The target is an HTH merR-type domain-containing protein from Chloroflexota, possibly a single domain of it.

Target sequence: MPIRINGSIYYRTAEAARIAGVSRSTLLRWVEKGIIEDTPRRDRRGWRLFTEEAVKEIKREASTVEESEQCGRVSGRQ

Starting antibody Fv (H: heavy, L: light, each numbered sequentially; unprefixed residues belong to the target): VH: EVQLQQSGAELVKPGASVKLSCTASGFTLSYLGVHWVKQRPEQGLEWIGRIGHNTGEAKYDPKFQGKATITADTSSNSAYLQLSSLTSEDTAVYYCSRVSLTGALEYWGQGTLVTVSA VL: DIQMTQSPSSLSASLGGKVTITCKASQDIDKYLAWYQHKPGKGPRLLIHYGSNLQPGIPSRFSGSGSGRDYSFSISNLEPEDIATYYCLQTYSLATFGGGTKLEIK

Predicted starting complex, target first:
């Protein structure tokens, strides 16, 4: 469920991962390993809030990797 | 097209400081981190540290604590490496790189040669 | 602090041959291990990510394998352009390069 703060849209980790097309555990692992910068924003209960822009970027980058793997029956030849 | 453009070569004296830049084009620096790597001919590649572009938080290899300072500037789409108290051991080529979602350093700048000479 | 031990430090091999380079991590790195080619005057080139996944555009004669602490990288059917120094890099916790392997082709 998106969260609106001052007209801006934010997503908690589970929703952010779902929109980006990855598992929640994968997204958290990326954050833990520093692959993706941790969001500084938290809700009142301390849960991460991802900006809409962050989620769009993660989705774009994840789709690029997926496109390479779809060609991947021959990717080893390149 | 993703490119990382680094600043030009530096010739500096021992004890001075230098600040190197790395500017992205073809993408906006964002939630994927920027890393810095040192290359000396006899010592190979050494990871210096990384920075989160939006948080401004940097992490360093312990060997570079106090030597290196990594910063970022969102408005110029750039990251910086400052090296302080330069010695001959700091003579090297310095690369910036962007990590990909695979966890690997996939995109690399062309490198900046720093020469520390009396 | 994760240490990477890369072996051997240098290799000499014949055209058309095969070489294998290893990296051992001081702890389990869960396949967060990449292999790079580095030639003088150029930036490092990513060959293999996540232990075994070949980058797009890299010839299939390059391969990687391993898990846990132990990782291997091989080049088959060696060509003259393979003369370079090769490095592993772990990114499980911070990042650490292996010591590198200089490859010569005789």
């Amino acid at each position: 469920m998106p969260i609106r703060i001052n007209g801006s849209i934010y997503y908690r980790t589970a929703e952010a991962a779902r929109i980006a097309g990855v598992s929640r555990s994968t997204l958290l692992r990326w954050v833990e390993k520093g692959i993706i910068e941790d969001t500084p924003r938290r809700d009142r209960r301390g849960w991460r809030l991802f900006t809409e822009e962050a989620v769009k970027e993660i989705k774009r980058e994840a789709s690029t990797v997926e496109e390479s793997e779809q060609c991947g029956r021959v990717s080893g030849r390149q | 097209e993703v490119q990382l453009q680094q600043s030009g070569a530096e010739l500096v004296k021992p004890g001075a400081s230098v600040k190197l830049s790395c500017t992205a084009s073809g993408f906006t620096l964002s939630y994927l981190g920027v890393h810095w790597v040192k290359q000396r001919p006899e010592q190979g590649l050494e990871w210096i540290g990384r920075i989160g572009h939006n948080t401004g938080e940097a992490k360093y290899d312990p060997k570079f604590q106090g030597k290196a300072t990594i910063t970022a500037d969102t408005s110029s789409n750039s990251a910086y490496l400052q090296l302080s108290s330069l010695t001959s051991e700091d003579t090297a080529v310095y690369y910036c790189s962007r990590v990909s979602l695979t966890g690997a350093l996939e995109y690399w700048g062309q490198g900046t040669l720093v020469t520390v000479s009396a | 602090d994760i240490q990477m031990t890369q072996s051997p430090s240098s290799l000499s091999a014949s055209l058309g041959g095969k070489v294998t380079i290893t990296c051992k991590a001081s702890q389990d790195i869960d396949k967060y291990l990449a292999w790079y080619q580095h030639k003088p005057g150029k930036g490092p080139r990513l060959l293999i990510h996540y232990g075994s996944n070949l980058q797009p555009g890299i010839p299939s004669r390059f391969s990687g394998s391993g898990s846990g602490r132990d990782y291997s990288f091989s080049i088959s059917n060696l060509e003259p352009e393979d003369i370079a120094t090769y490095y592993c890099l772990q990114t499980y916790s911070l990042a650490t390069f292996g010591g590198g392997t200089k490859l010569e082709i005789k």

All structures are modeled, and every effect on binding is a prediction rather than a measurement.

In trial 1, the L:Tyr92Trp form of the binder is predicted to grip the target about as tightly as the starting design. Neither has a reliable pose, so enlarging this CDR-L3 aromatic cannot be interpreted through contacts. The starting design is retained.

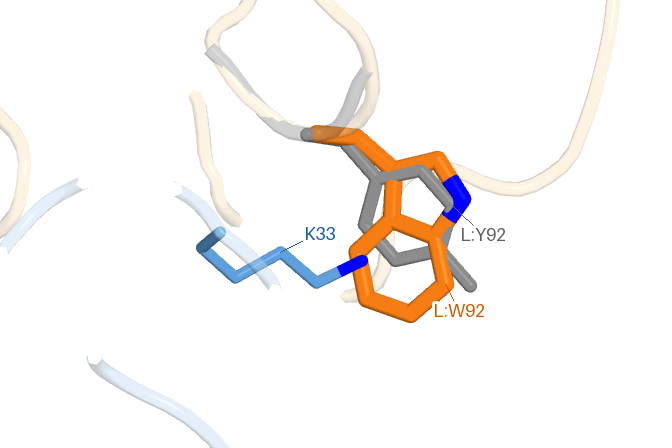
L:Tyr92Trp with Lys33, showing the old side chain in gray, the new one in orange and the target in blue. Throughout, dashed lines are the polar contacts of just the one model drawn; the text follows the consensus of the predictions, so the two can differ.

Trial 2 tests H:His53Pro in CDR-H2, which would be expected to improve binding. The complex now has a defined pose, although the proline only grazes Glu37. Its ring restricts the backbone, so the benefit may come from shaping the loop. This becomes the best design so far.

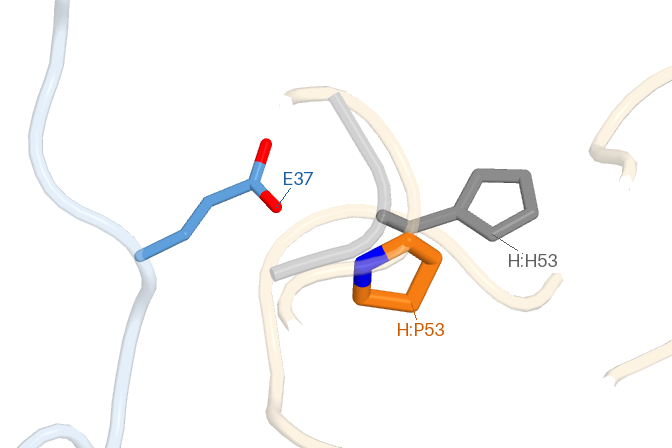
H:His53Pro with Glu37.

The L:Tyr32Arg variant of trial 3 is predicted to bind the target less well. The CDR-L1 tyrosine rests against Arg29 and Lys33 on a target helix, whereas the variant has no reliable pose. Adding positive charge beside these basic residues may be unfavorable in this background. The tyrosine stays.

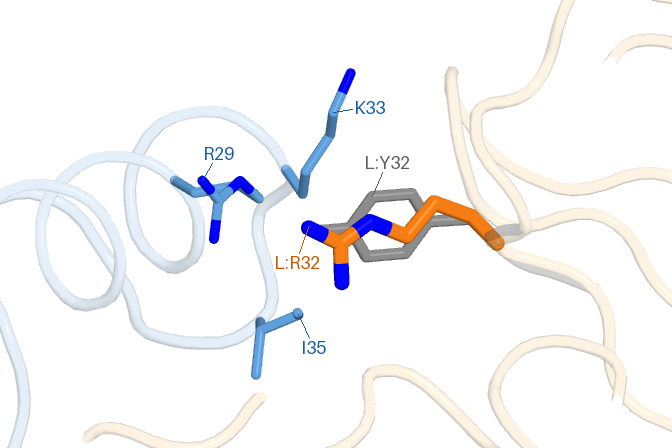
L:Tyr32Arg, overlaid on the earlier design's pose, with Arg29, Lys33 and Ile35.

Trial 4 combines H:Pro53Tyr, H:Asn54Phe and H:Arg98Lys, and the result is weaker predicted binding. Beforehand, H:Pro53 brushes Glu37, H:Asn54 hydrogen-bonds to it through backbone and side chain, and H:Arg98 in CDR-H3 forms a salt bridge with Glu61. The variant has no dependable pose. Phenylalanine lacks asparagine's polar group, but no single substitution can be blamed, and none is kept.

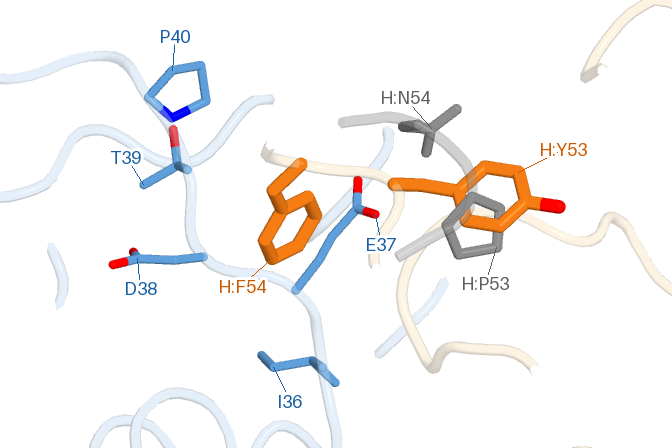
H:Asn54Phe and H:Pro53Tyr, overlaid on the earlier design's pose, with the target stretch from Ile36 to Pro40.

In trial 5, the H:Gly33Ala form is expected to grip the target more tightly. Both residues make the same backbone-to-backbone hydrogen bond from CDR-H1 to Ile35, in a target loop. With no new contact to explain the gain, one possibility is that replacing flexible glycine steadies the backbone. The substitution is carried forward.

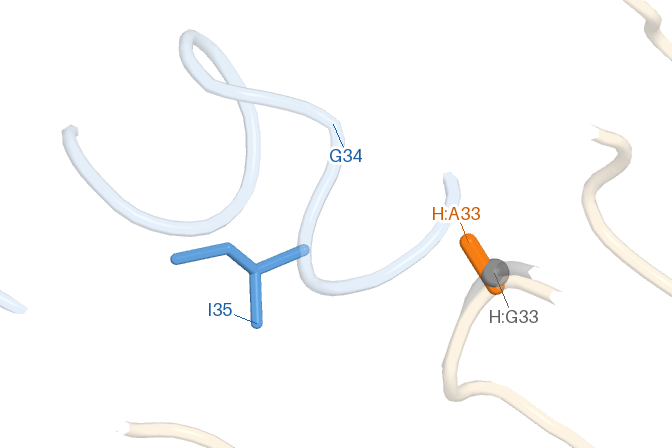
H:Gly33Ala with Gly34 and Ile35.

Making H:Tyr31Gly and L:Tyr92Asp together, in trial 6, improves predicted binding. Glycine gives up the tyrosine's packing on Glu37, Ala54 and Glu57, but keeps the main-chain pairing with Glu37 and adds a further backbone hydrogen bond to it. At L:92, packing on Lys33 becomes a salt bridge. Elsewhere, H:Arg98 gains a salt bridge with Glu57 and several packing contacts shift. Charge pairing and a closer backbone fit are both plausible causes, and both substitutions enter the best design so far.

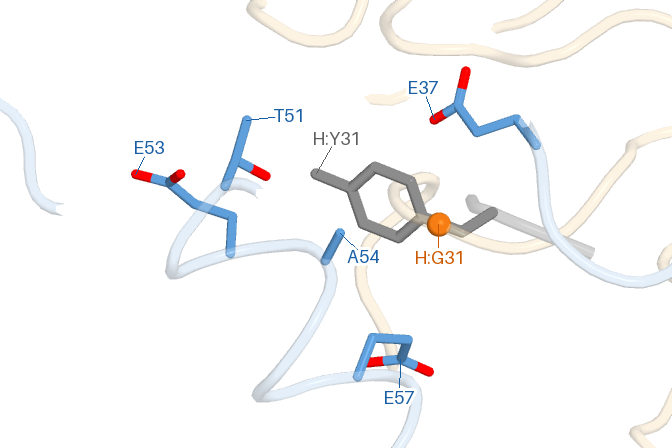
H:Tyr31Gly with Glu37, Thr51, Glu53, Ala54 and Glu57.

Trial 7 revisits L:Tyr32Arg, and the variant is expected to bind about equally well. Arginine packs on Lys33 as tyrosine does, but brings its positive charge close to Arg29 and Lys33. L:Asp92, absent in trial 3, gains a backbone hydrogen bond to Lys33, and its negative charge may offset the repulsion. The tyrosine is retained.

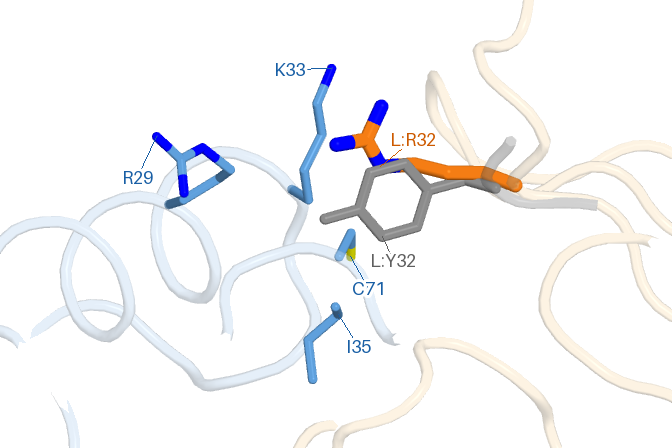
L:Tyr32Arg with Arg29, Lys33 and Ile35.

For H:Phe27Glu, H:Pro53Tyr and H:Tyr107Leu in trial 8, the prediction is far weaker binding. The original residues respectively pack on Glu57, graze Glu37 and graze Glu61, while the variant cannot be placed reliably. Glutamate at H:27 could repel Glu57, and H:Pro53Tyr again accompanies a lost pose, but neither effect is isolated. All are discarded.

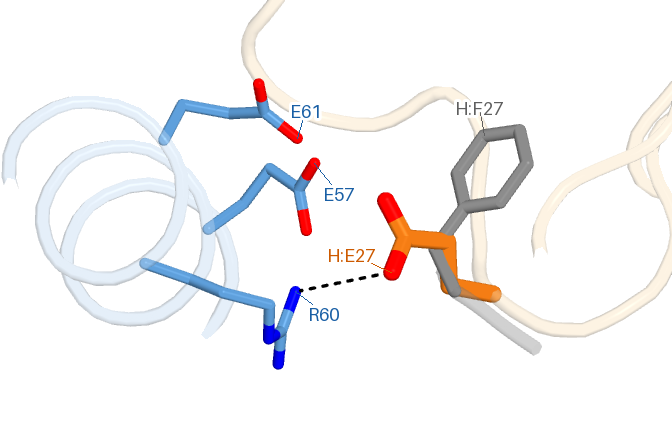
H:Phe27Glu with Glu57, Arg60 and Glu61.

In trial 9, the H:Thr28Asn form is predicted to hold the target about as tightly. A glancing contact between this CDR-H1 position and Glu57 becomes a backbone hydrogen bond. Such a bond does not require asparagine and appears to add little here, so threonine stays.

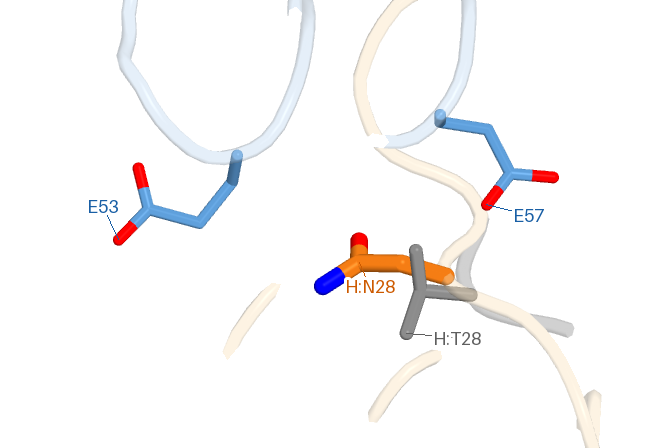
H:Thr28Asn with Glu53 and Glu57.

If H:Leu101Val and H:Thr102Val were made in CDR-H3, as in trial 10, binding would be expected to suffer severely. Valine at H:101 preserves the backbone hydrogen bond to Trp30 and the packing on Trp30 and Glu61, but exchanges Ala62 for Val65. H:102 loses its light contact with Ile35 and still skims Val65. Shorter, β-branched valine may fill the site less well than leucine, although these modest changes do not fully explain so large a loss. Neither substitution is kept.

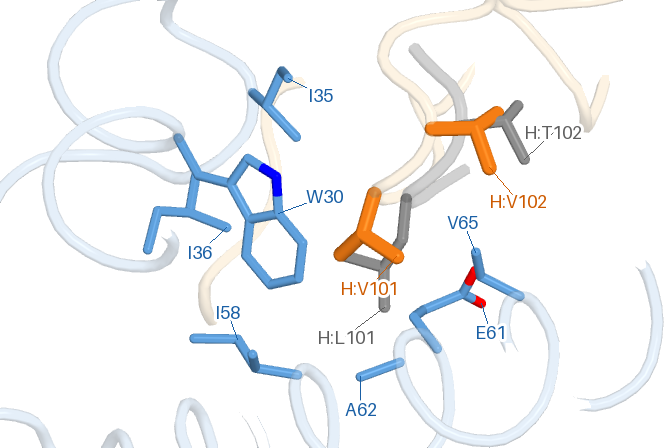
H:Leu101Val and H:Thr102Val with Trp30, Ile35, Ile36, Glu61, Ala62 and Val65.

The H:Tyr107Gln variant of trial 11 is predicted to bind about equally well. The CDR-H3 tyrosine only brushes Glu61 and glutamine makes no stable target contact, while H:Thr102 gains packing on Val65. The ring seems dispensable here, but the best design so far is unchanged.

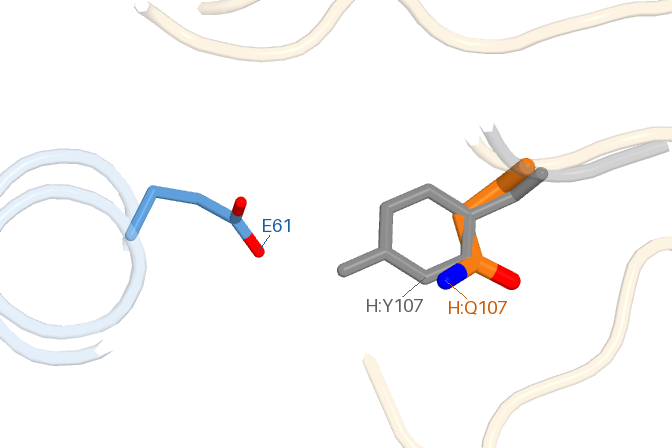
H:Tyr107Gln with Glu61.

Trial 12 pairs H:Thr28Tyr with H:Arg50Glu, and modeled binding weakens. Tyrosine adds packing on Glu53 and a backbone hydrogen bond to Glu57. In CDR-H2, arginine's packing on Gly34 dwindles to a marginal contact with glutamate. That loss, or reversing a charge near a largely acidic surface, may outweigh the additions, though the substitutions are not separated. Both are dropped.

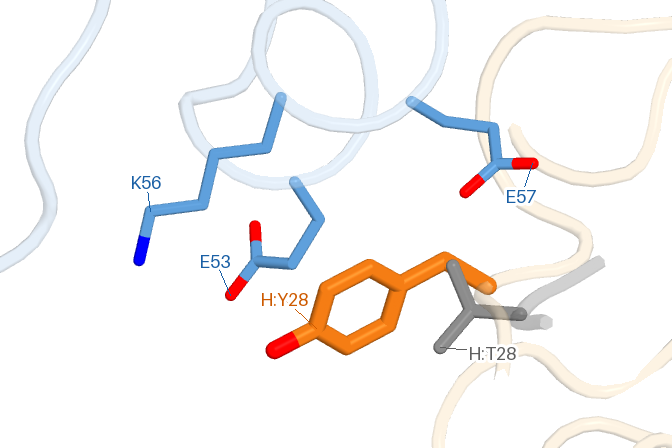
H:Thr28Tyr with Glu53, Lys56 and Glu57.

In trial 13, the form carrying H:Asn54Asp, H:Glu57Asp and L:Tyr50Leu is expected to grip more tightly. H:Asp54 keeps the backbone hydrogen bond and packing with Glu37, but loses the side-chain bond and sets like charges together. H:57 in CDR-H2 and L:50 in CDR-L2 have no stable target contact before or after. H:Thr28 gains packing and a backbone hydrogen bond with Glu57, while H:Arg98 loses its salt bridge to that residue. These contacts do not readily explain the gain. All three substitutions join the best design so far.

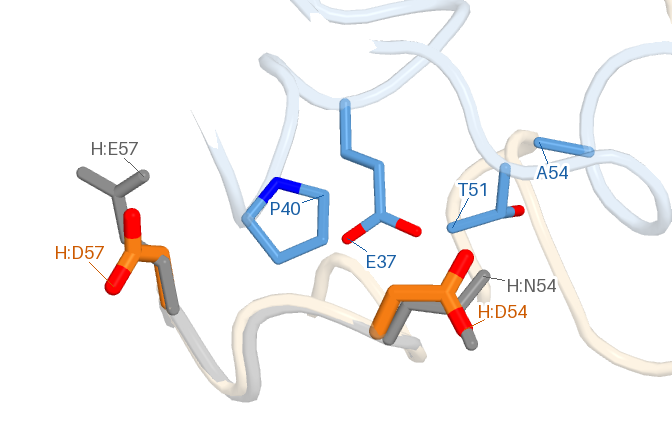
H:Asn54Asp and H:Glu57Asp with Glu37, Pro40, Thr51 and Ala54.

With H:Thr28Arg, H:Gly31Val and H:Asp54His in trial 14, predicted binding is little affected. Valine keeps the main-chain pairing with Glu37, loses glycine's additional bond, and packs on Ile36, Ala54 and Glu57. Histidine replaces the like-charge contact with a hydrogen bond to Glu37. However, arginine forfeits threonine's contacts with Glu57, and H:Ser30 loses its own with Glu53 and Ala54. Gains and losses may cancel, and none of the substitutions is adopted.

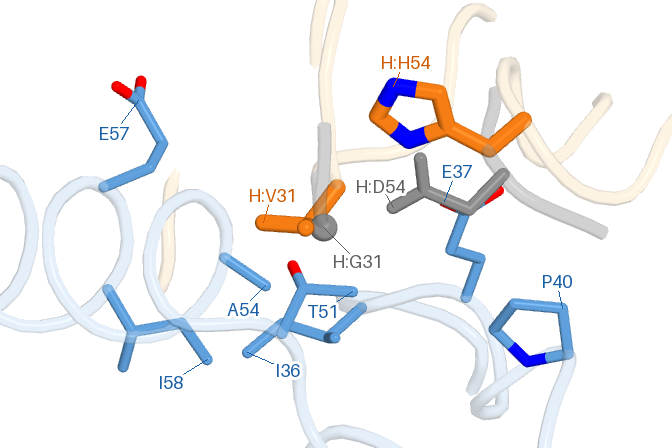
H:Gly31Val and H:Asp54His with Ile36, Glu37, Ala54 and Glu57.

The H:Gly26Arg variant of trial 15 is expected to bind about as well. A faint contact between this CDR-H1 position and Arg60 becomes a backbone hydrogen bond, but the new side chain finds no acidic partner on the target. Glycine is retained.

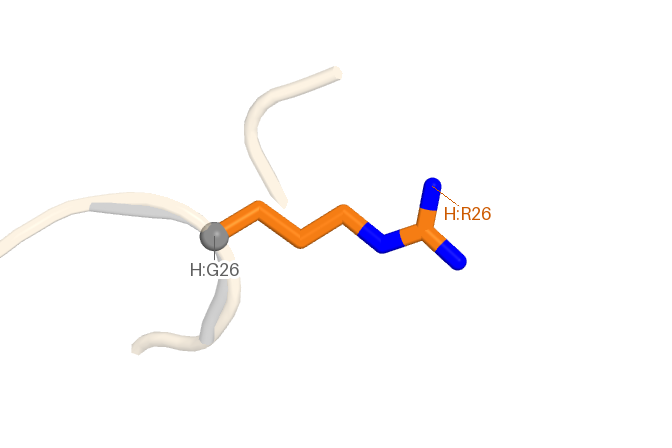
H:Gly26Arg, with no target residue close enough to be drawn.

For H:Gly31Tyr, H:Leu101Gly and L:Asp92Tyr in trial 16, the prediction is much weaker binding. H:Tyr31 keeps the backbone bonds to Glu37, adds a hydrogen bond to Thr51, and packs on Glu53, Ala54 and Glu57. H:Gly101 makes backbone hydrogen bonds to Trp30 and Glu61 but loses all of leucine's packing on Trp30, Ile36, Glu61 and Ala62. L:Tyr92 trades the Lys33 salt bridge for packing and a backbone bond. The pose shifts, and H:Thr28 loses its contacts with Glu57. Removing the leucine is a plausible cause, consistent with trial 10, but the gain from trial 6 is also being reversed. The set is discarded.

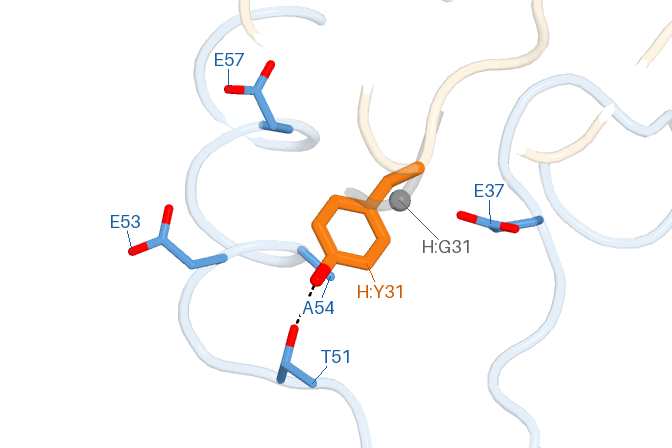
H:Gly31Tyr with Glu37, Thr51, Glu53, Ala54 and Glu57.

In trial 17, the H:Ala33Trp form is predicted to grip about as tightly. The main-chain bond to Ile35 gives way to a hydrogen bond with the Gly34 backbone and packing on Ile36 and Glu37. H:Phe27 and H:Asp54 gain contacts, while H:Arg50, H:Val99 and H:Leu101 lose some. The bulky ring appears to be accommodated through an even exchange, and alanine stays.

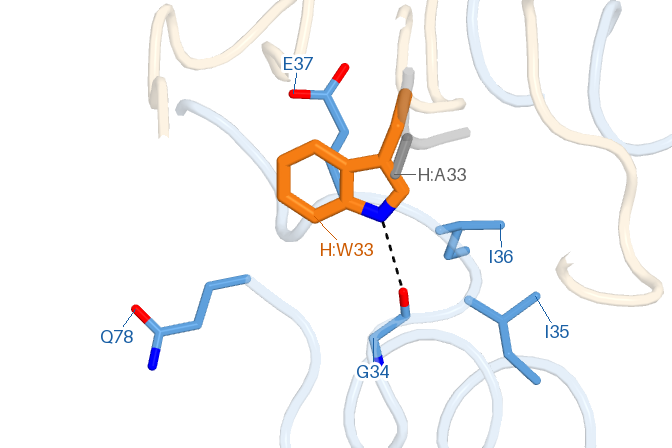
H:Ala33Trp with Gly34, Ile35, Ile36 and Glu37.

The best design overall is that of trial 13, which has a confidently modeled interface and is predicted to bind far better than the starting design. It carries H:Tyr31Gly, H:Gly33Ala, H:His53Pro, H:Asn54Asp, H:Glu57Asp, L:Tyr50Leu and L:Tyr92Asp.

Final sequence: VH: EVQLQQSGAELVKPGASVKLSCTASGFTLSGLAVHWVKQRPEQGLEWIGRIGPDTGDAKYDPKFQGKATITADTSSNSAYLQLSSLTSEDTAVYYCSRVSLTGALEYWGQGTLVTVSA VL: DIQMTQSPSSLSASLGGKVTITCKASQDIDKYLAWYQHKPGKGPRLLIHLGSNLQPGIPSRFSGSGSGRDYSFSISNLEPEDIATYYCLQTDSLATFGGGTKLEIK

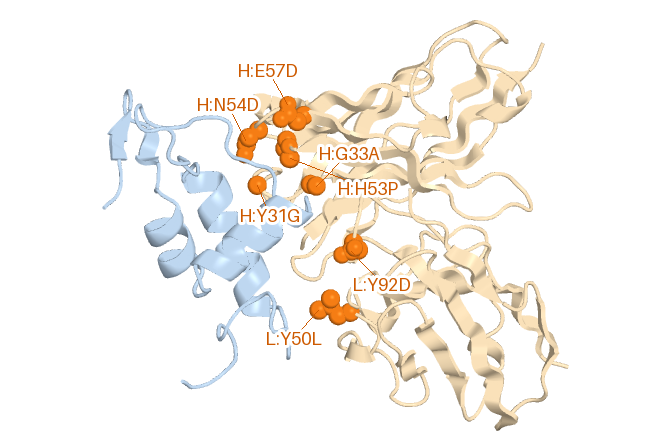
The whole final complex, with the target in pale blue, the binder in pale orange and side chains that differ from the start as orange spheres.

The predictions favor a binder that pairs its backbone with the target's Gly34–Glu37 loop while packing against the helices. Gly or possibly Val suits H:31, Ala improves on Gly at H:33, and Pro improves on His at H:53. H:Asp54 and H:Thr55 hydrogen-bond to Glu37, although a need for negative charge at H:54 is not established.

Hydrophobic contact comes from H:Leu101 against Trp30, Ile36 and Ala62, H:Leu32 against Ile58, and H:Val99 against Ile35. Along the acidic helix, H:Thr28 and H:Ser30 meet Glu57, Glu53 and Ala54. Charge pairing favors Arg at H:98 for Glu61 and Asp at L:92 for Lys33, with L:Tyr32 packing alongside.

The predictions argue against Arg at L:32 when L:92 is uncharged. They also caution against shortening H:Leu101, placing Tyr at H:53 or Phe at H:54, or introducing Glu at H:27 or H:50, though these were tested only in combinations. The single substitutions tried at H:26, H:28 and H:107 offer no predicted gain, even when they add a hydrogen bond.